The starting design is a 70-residue minibinder aimed at a DUF1579 domain-containing protein from the Terrabacteria group.

Target: MLVDALHAPGPADPGALDDFGRLVGAWRLDWSGLTPDGTWHHATGELHVGWVLDGRAVQDVWIVPGRGEPGAGVPPLAFHGTTVRFLHPDGDRWLSTWMEPVNGRVRRFTGRAHGADVVLLSDDEEPWLRWRFTDVGPDSFTWSAETSRDGGRT

Starting design: LVNGDYELTPADEAIKERNYQLRTHGPSAMDSPLVPDNIPKAKRLTPEEKIEVAKQAQLYAKFLRKRAAR

Co-folded model of the target and the binder:
Amino acid sequence: MLVDALHAPGPADPGALDDFGRLVGAWRLDWSGLTPDGTWHHATGELHVGWVLDGRAVQDVWIVPGRGEPGAGVPPLAFHGTTVRFLHPDGDRWLSTWMEPVNGRVRRFTGRAHGADVVLLSDDEEPWLRWRFTDVGPDSFTWSAETSRDGGRT
Amino acid sequence: LVNGDYELTPADEAIKERNYQLRTHGPSAMDSPLVPDNIPKAKRLTPEEKIEVAKQAQLYAKFLRKRAAR
């Protein structure tokens, strides 16, 4: 079955895989974002993170607003997407792909640890994106996203 | 270097300055604008919260099946 072929126990000694392995579990998201008309919207969402592919990869699912909440699954404010990512065989970077069908998004990122943070930079510049996991503790973290309109010049 | 702050040169310092001016736009996933007081935050679920989320997920899946059958 798909689920048992996909899901895996984590490696006994994750090493560098712990950049994302430490996020495995279930999380509540306090989401905020800017609407097209320039006002802020807020929603409570879900984040689910697990080991997949024999513990070689980490997959997440982001759901905003959460299932059963008003507006769930309704573009453009809602999203429901997944990332699968794994550490490159050279051990120096994560290869990540975000797929989000509610809004029709597919983006590839290259990720690296930076101190205690993890930083993802989009592989293309259409537009160039930087996604960050910061203030990462056992029970909380902050997520942020930035977009460059000039290819990262600014 | 194109990967943030790692092994920075003077040119990489300029990239960091440019990236400071980056903004997310619109309400699409992961592209939302960043401001200090409204940054998305995650908090790990307690066991009790996991149970509640699972219940809501089951109810939502049931709702979707009923809607699709119409």
């Amino acid at each position: 079955m798909l689920v048992d072929a996909l899901h895996a126990p984590g490696p006994a000694d994750p090493g560098a895989l712990d950049d994302f392995g430490r996020l495995v579990g279930a999380w509540r998201l306090d989401w905020s974002g800017l609407t097209p008309d320039g006002t802020w919207h807020h929603a409570t969402g879900e984040l689910h993170v697990g080991w997949v592919l024999d513990g070689r990869a980490v997959q997440d699912v982001w759901i905003v607003p959460g299932r059963g909440e008003p507006g769930a699954g309704v573009p453009p404010l809602a999203f429901h997407g997944t990332t699968v990512r794994f550490l490159h065989p050279d051990g120096d970077r994560w290869l990540s792909t975000w797929m989000e069908p509610v809004n029709g998004r597919v983006r590839r990122f290259t990720g690296r640890a930076h101190g205690a943070d993890v930083v993802l930079l989009s592989d293309d510049e259409e537009p160039w994106l930087r996604w960050r996991f910061t203030d990462v503790g056992p029970d909380s973290f902050t997520w942020s996203a930035e977009t460059s309109r000039d290819g990262g010049r600014t | 270097l194109v990967n943030g702050d790692y092994e920075l040169t003077p040119a990489d310092e300029a990239i960091k300055e440019r990236n400071y001016q980056l903004r997310t736009h619109g309400p699409s996933a992961m592209d939302s604008p960043l401001v200090p007081d409204n940054i998305p935050k995650a908090k790990r679920l307690t066991p009790e919260e996991k149970i509640e989320v699972a219940k809501q997920a089951q109810l939502y899946a049931k709702f979707l099946r009923k809607r699709a059958a119409r």

The binder's strand, N38 to R44, lies between two target strands, making backbone hydrogen bonds to R28 and D30 on one side and F141 and W143 on the other. Binder R44 forms a salt bridge with target D139, and the second helix rests against target R67 and G68. Nothing here was made or tested; all structures and outcomes are computed. Each variant is built on the best design so far, the parent.

We begin with P to L at position 27 and Y to I at position 60. P27 has no steady contact, while Y60 leans on target R67 and G68. The pair seems to leave predicted affinity about intact. I60 keeps only R67, and L27 finds no partner. The binder shifts, bringing its A29 and M30 against the target, so gains and losses may cancel.

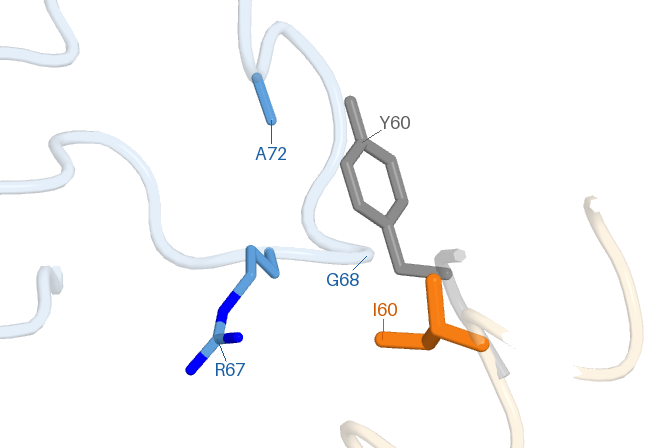
Y to I at position 60 beside target R67, G68 and A72, with the old side chain gray, the new one orange and target residues blue. The close-ups each come from a single predicted structure, whose polar contacts are dashed; the text goes by what most predictions agree on, which may be fewer bonds.

Next come R to F at position 18 and Q to E at position 21, first-helix sites with no steady contact. This variant is predicted to engage the target about as strongly as the parent. Neither new side chain reaches the target, and fresh backbone bonds from binder D37 bring no net gain.

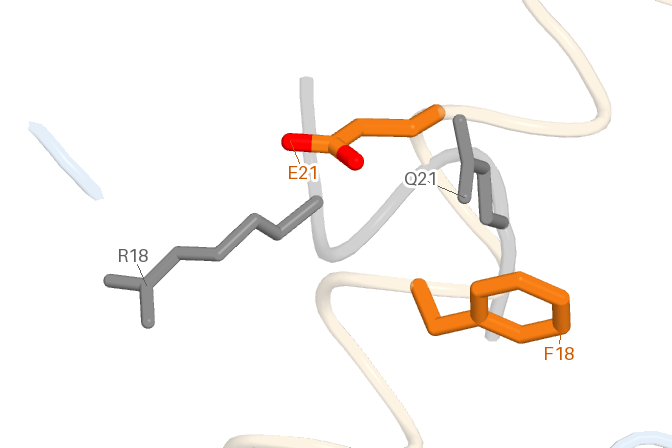
R to F at position 18 and Q to E at position 21, with the old binder overlaid and no target residue close enough to draw.

M to F at position 30 changes a loop residue that has no lasting partner. The swap leaves computed binding much as it is. In a shifted pose, the ring meets target R112, H114, V119 and L121, but covering this patch apparently earns little.

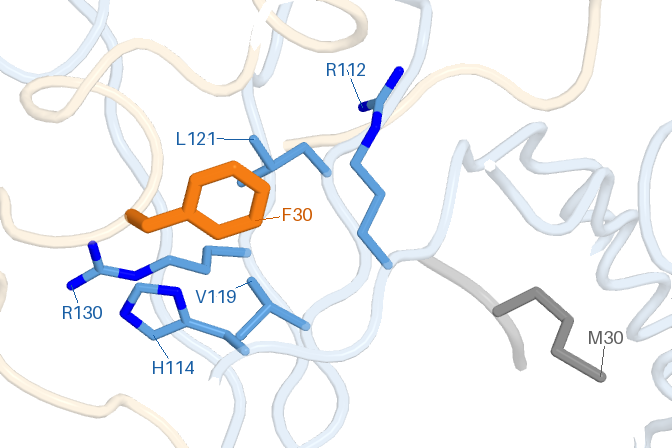
M to F at position 30 near target R112, H114, V119 and L121, with the old binder overlaid.

N to D at position 3 and L to E at position 22 put acids at two sites without steady contact. When they are modeled, the complex is essentially unaffected. Both stay clear of the target, which probably explains the indifference.

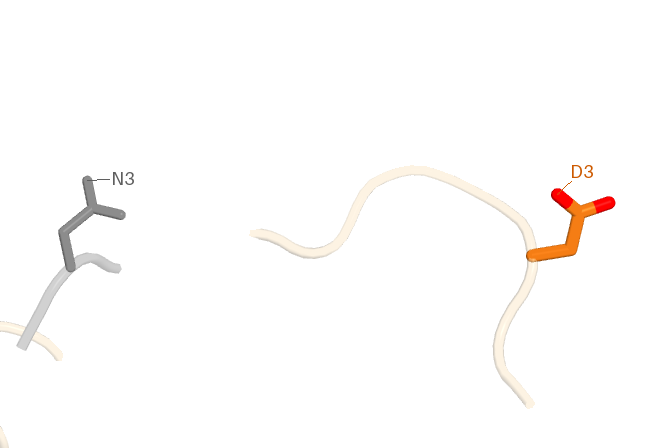
N to D at position 3, with the old binder overlaid and no target residue within drawing range.

L to Q at position 22 revisits that unengaged leucine alone. Predicted affinity seems about intact, and Q22 also finds no partner. Binder M30 again drifts toward target H114; the same drift after unrelated swaps suggests a loosely settled pose.

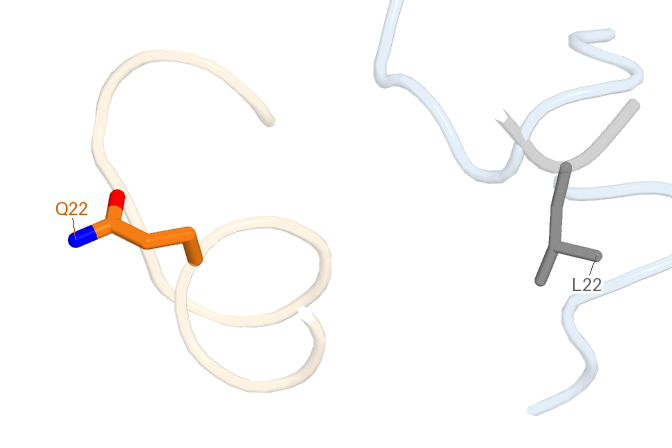
L to Q at position 22, with the old binder overlaid and no target residue near enough to show.

K to L at position 41 alters a strand residue whose backbone bonds to target D30. The variant is expected to bind about as strongly as the parent. L41 keeps the bond, which needs no particular side chain.

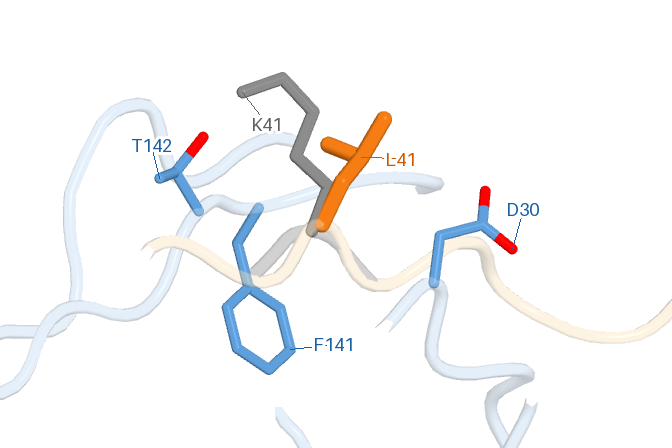
K to L at position 41 with target D30, F141 and T142.

Now take L to M at position 34 and A to V at position 57. L34 has no steady contact, and A57 touches target R67. Together the swaps weaken predicted binding. M34 reaches target R130 and E146 to S148, and V57 keeps R67, but binder K50 leaves target A26. The bulkier valine might displace the second helix, though neither swap is isolated.

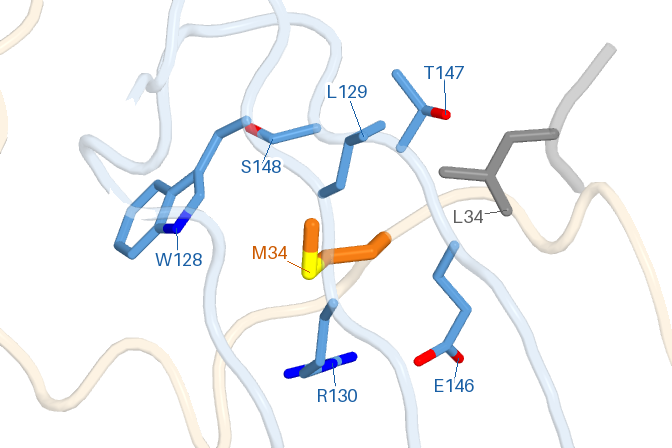
L to M at position 34 near target R130 and E146 to S148, with the old binder overlaid.

A to P at position 42 replaces a residue that nestles against target W27 and F141 and bonds to the F141 backbone. The modeled complex is greatly destabilized, and no reliable pose emerges. Proline lacks a backbone NH and fits poorly within a strand, so it probably breaks the pairing.

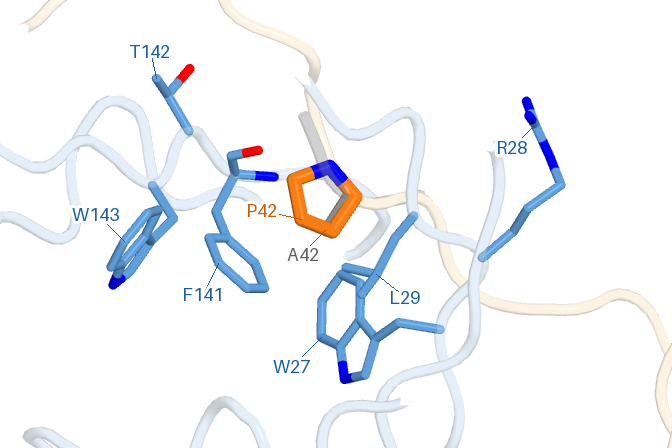
A to P at position 42 among target W27 to L29 and F141 to W143.

N to Q at position 38 lengthens a side chain that touches target W40. This seems to enhance affinity in the model, and the variant becomes the parent. Q38 lies against target W31, G33, W143 and A145, and bonds to the A145 backbone. Glutamine suits strands better than asparagine, which may help extend the pairing. The pose also shifts, bringing binder Y20 to target E125 and G151.

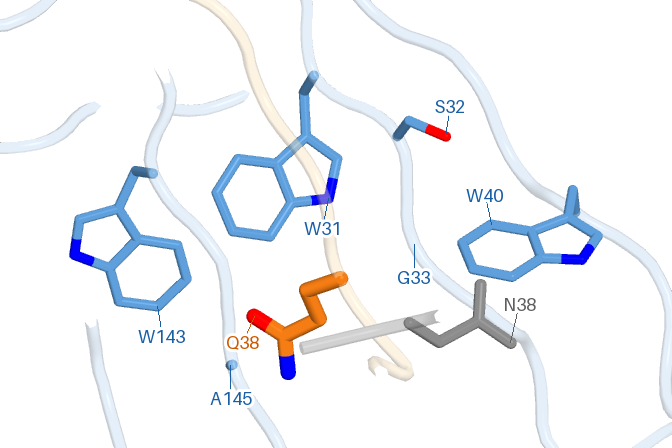
N to Q at position 38 with target W31, G33, W40, W143 and A145, and the old binder overlaid.

The next swaps are L to F at position 34 and V to A at position 53. In this parent, L34 meets target W128, R130, E146, G152 and T154, while V53 grazes target E46, H48 and R67. The variant is predicted to engage the target far less strongly. F34 moves toward target T147 and S148, A53 loses touch, and binder Y20 lets go. M34 settled similarly, so replacing this leucine may reroute the loop unfavorably, but both cases include a second swap.

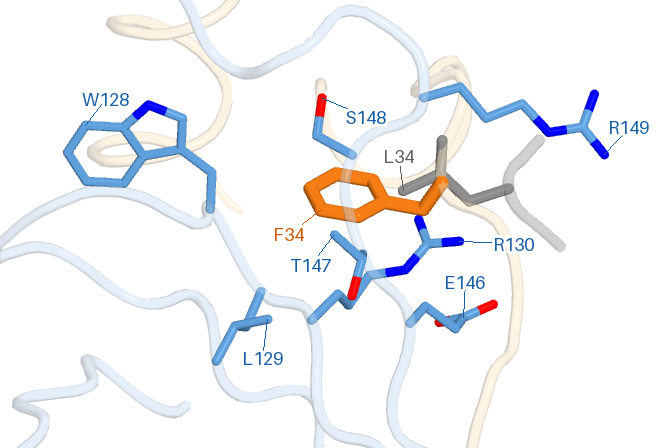
L to F at position 34 near target W128 to R130 and E146 to R149.

Then come K to F at position 16 and P to I at position 40. K16 has no steady contact; P40 sits against target W31 and W143 and bonds to the W143 backbone. The pair strengthens computed binding, and both swaps are carried forward. I40 keeps those contacts and adds target L29 and W62. A branched hydrophobic residue suits that greasy surface, and it restores a backbone NH to the strand. F16 covers target R67 and G68 as the first helix moves onto their loop. Either swap, or both, could explain the gain.

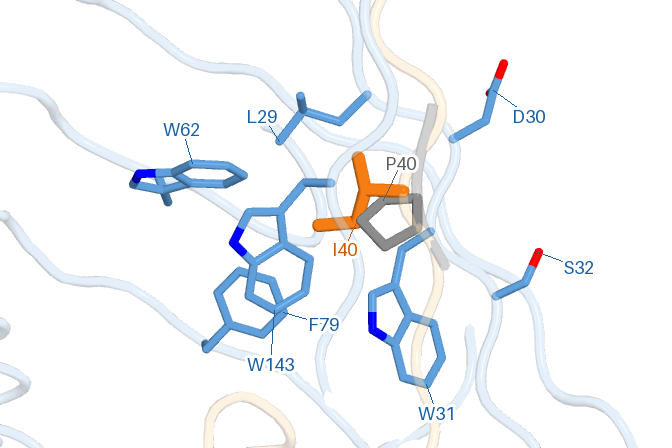
P to I at position 40 among target L29, W31, W62 and W143.

L to Y at position 45 changes a residue lying along target A26, W27 and R28, with a backbone bond to A26. The modeled complex is about as stable as the parent's. Y45 keeps the same contacts, so the ring appears to fit without adding anything.

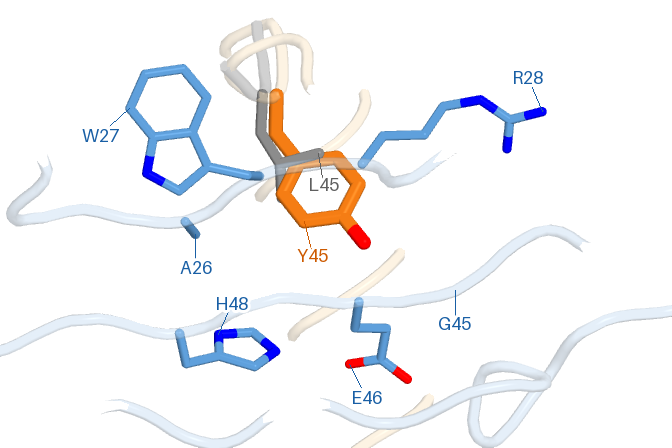
L to Y at position 45 beside target A26, W27 and R28.

Consider L to M at position 22 and Q to Y at position 38. L22 now touches target P65 and V74, while Q38 hydrogen-bonds to target W31 and the A145 backbone. Predicted affinity seems roughly intact. M22 keeps only P65. Y38 gives up the W31 hydrogen bond but lies against W31, W143 and A145 and retains the backbone bond, perhaps an even trade.

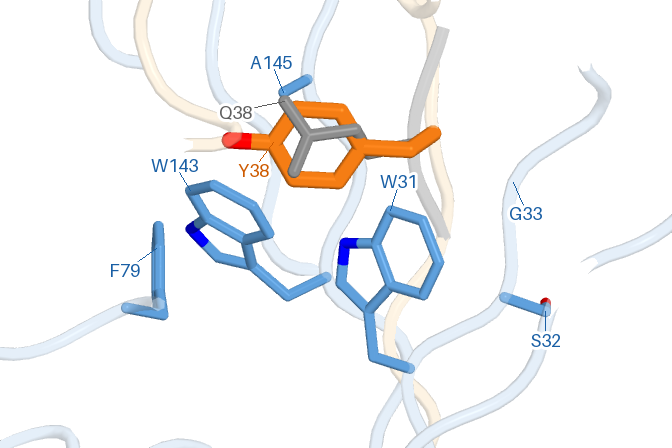
Q to Y at position 38 with target W31, W143 and A145.

F to I at position 16 and N to D at position 19 both alter the first helix. F16 covers target R67 and G68; N19 touches target P65 and bonds to the backbone of G66, R67 and E69. The variant is expected to bind less strongly than the parent. The helix leaves that loop, I16 loses contact, and D19 forms a salt bridge with target R153. Aspartate cannot donate hydrogen bonds as asparagine does, a plausible cause, although losing the ring may also matter.

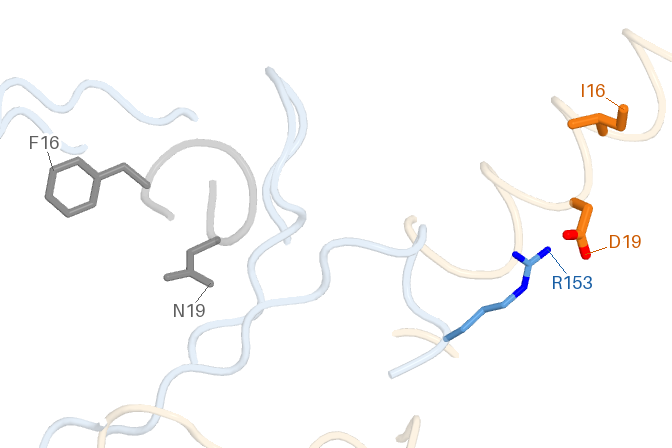
N to D at position 19 and F to I at position 16 with target R153, and the old binder overlaid.

N to F at position 19 comes with M to G at position 30. N19 holds the loop just described, and in this parent M30 is tucked among target W62, F79, W98, W131 and W143. The swaps weaken predicted binding. F19 touches only target P70, and G30 has no steady contact. Losing the amide's hydrogen bonds and emptying an aromatic pocket could each be costly.

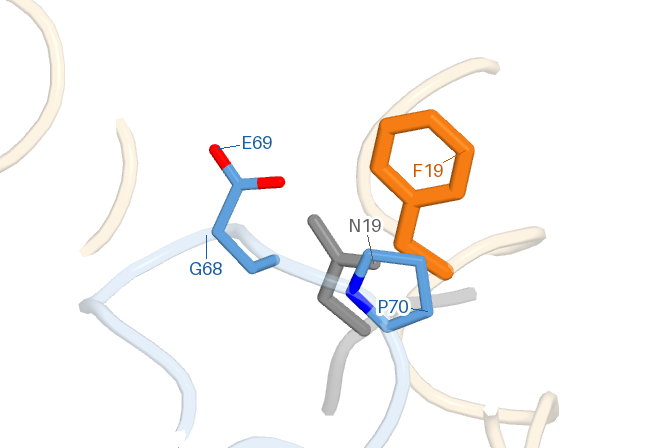
N to F at position 19 near target G68, E69 and P70, with the old binder overlaid.

V to I at position 35 is paired with K to E at position 43. V35 rests on target W31, G33 and L77, and K43 pairs through its backbone with target R28. In the model, the complex is largely unaffected. I35 adds target T35, and E43 adds a salt bridge to R28. That bridge may earn little because water competes for both charges.

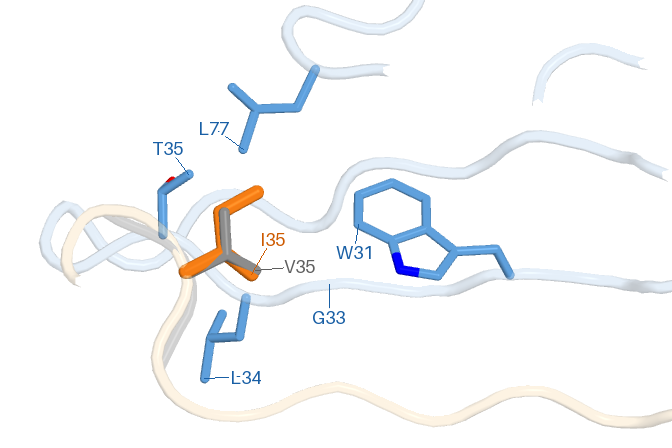
V to I at position 35 with target W31, G33, T35 and L77.

Take F to Y at position 16 and A to Q at position 29. F16 lies on target R67 and G68, and A29 on target W31 and F79. The pair seems to leave computed affinity about intact. Y16 keeps the ring's contacts, while Q29 moves to target L77. A new hydrogen bond from binder S28 to target N103 may offset what is lost.

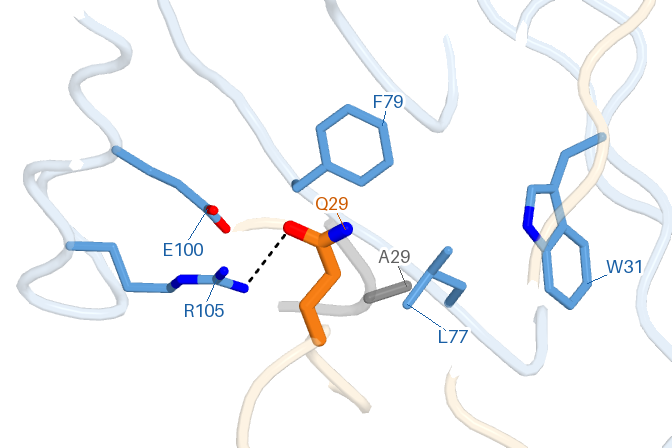
A to Q at position 29 near target W31, L77 and F79.

The best design overall carries K to F at position 16, N to Q at position 38 and P to I at position 40. Its modeled interface is confident, and it is predicted to bind far better than the start.

Final design: LVNGDYELTPADEAIFERNYQLRTHGPSAMDSPLVPDQIIKAKRLTPEEKIEVAKQAQLYAKFLRKRAAR

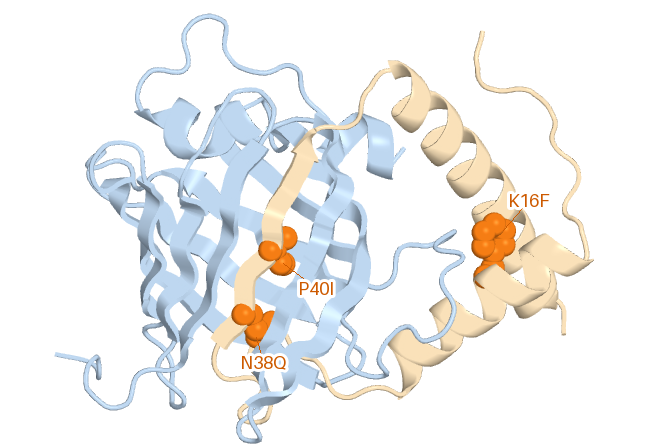
The final complex, with the target pale blue, the binder pale orange and the changed side chains as orange spheres.

For this target, the predictions favor an unbroken binder strand from about position 38 to 44, paired with the target's backbone on both sides. They favor glutamine or tyrosine at 38, a branched hydrophobic residue at 40 and alanine rather than proline at 42. Binder R44 keeps its salt bridge to target D139, though it was never varied, and positions 41, 43 and 45 tolerate the replacements tried.

Beyond the strand, on evidence from paired swaps, the predictions favor an aromatic ring at 16 and a hydrogen-bond donor such as asparagine at 19 to hold the target's P65 to P70 loop, with methionine at 30 filling the aromatic pocket. They argue against proline within the strand, an acid or a ring at 19, and glycine at 30, and they suggest caution in changing binder L34, V53 or A57.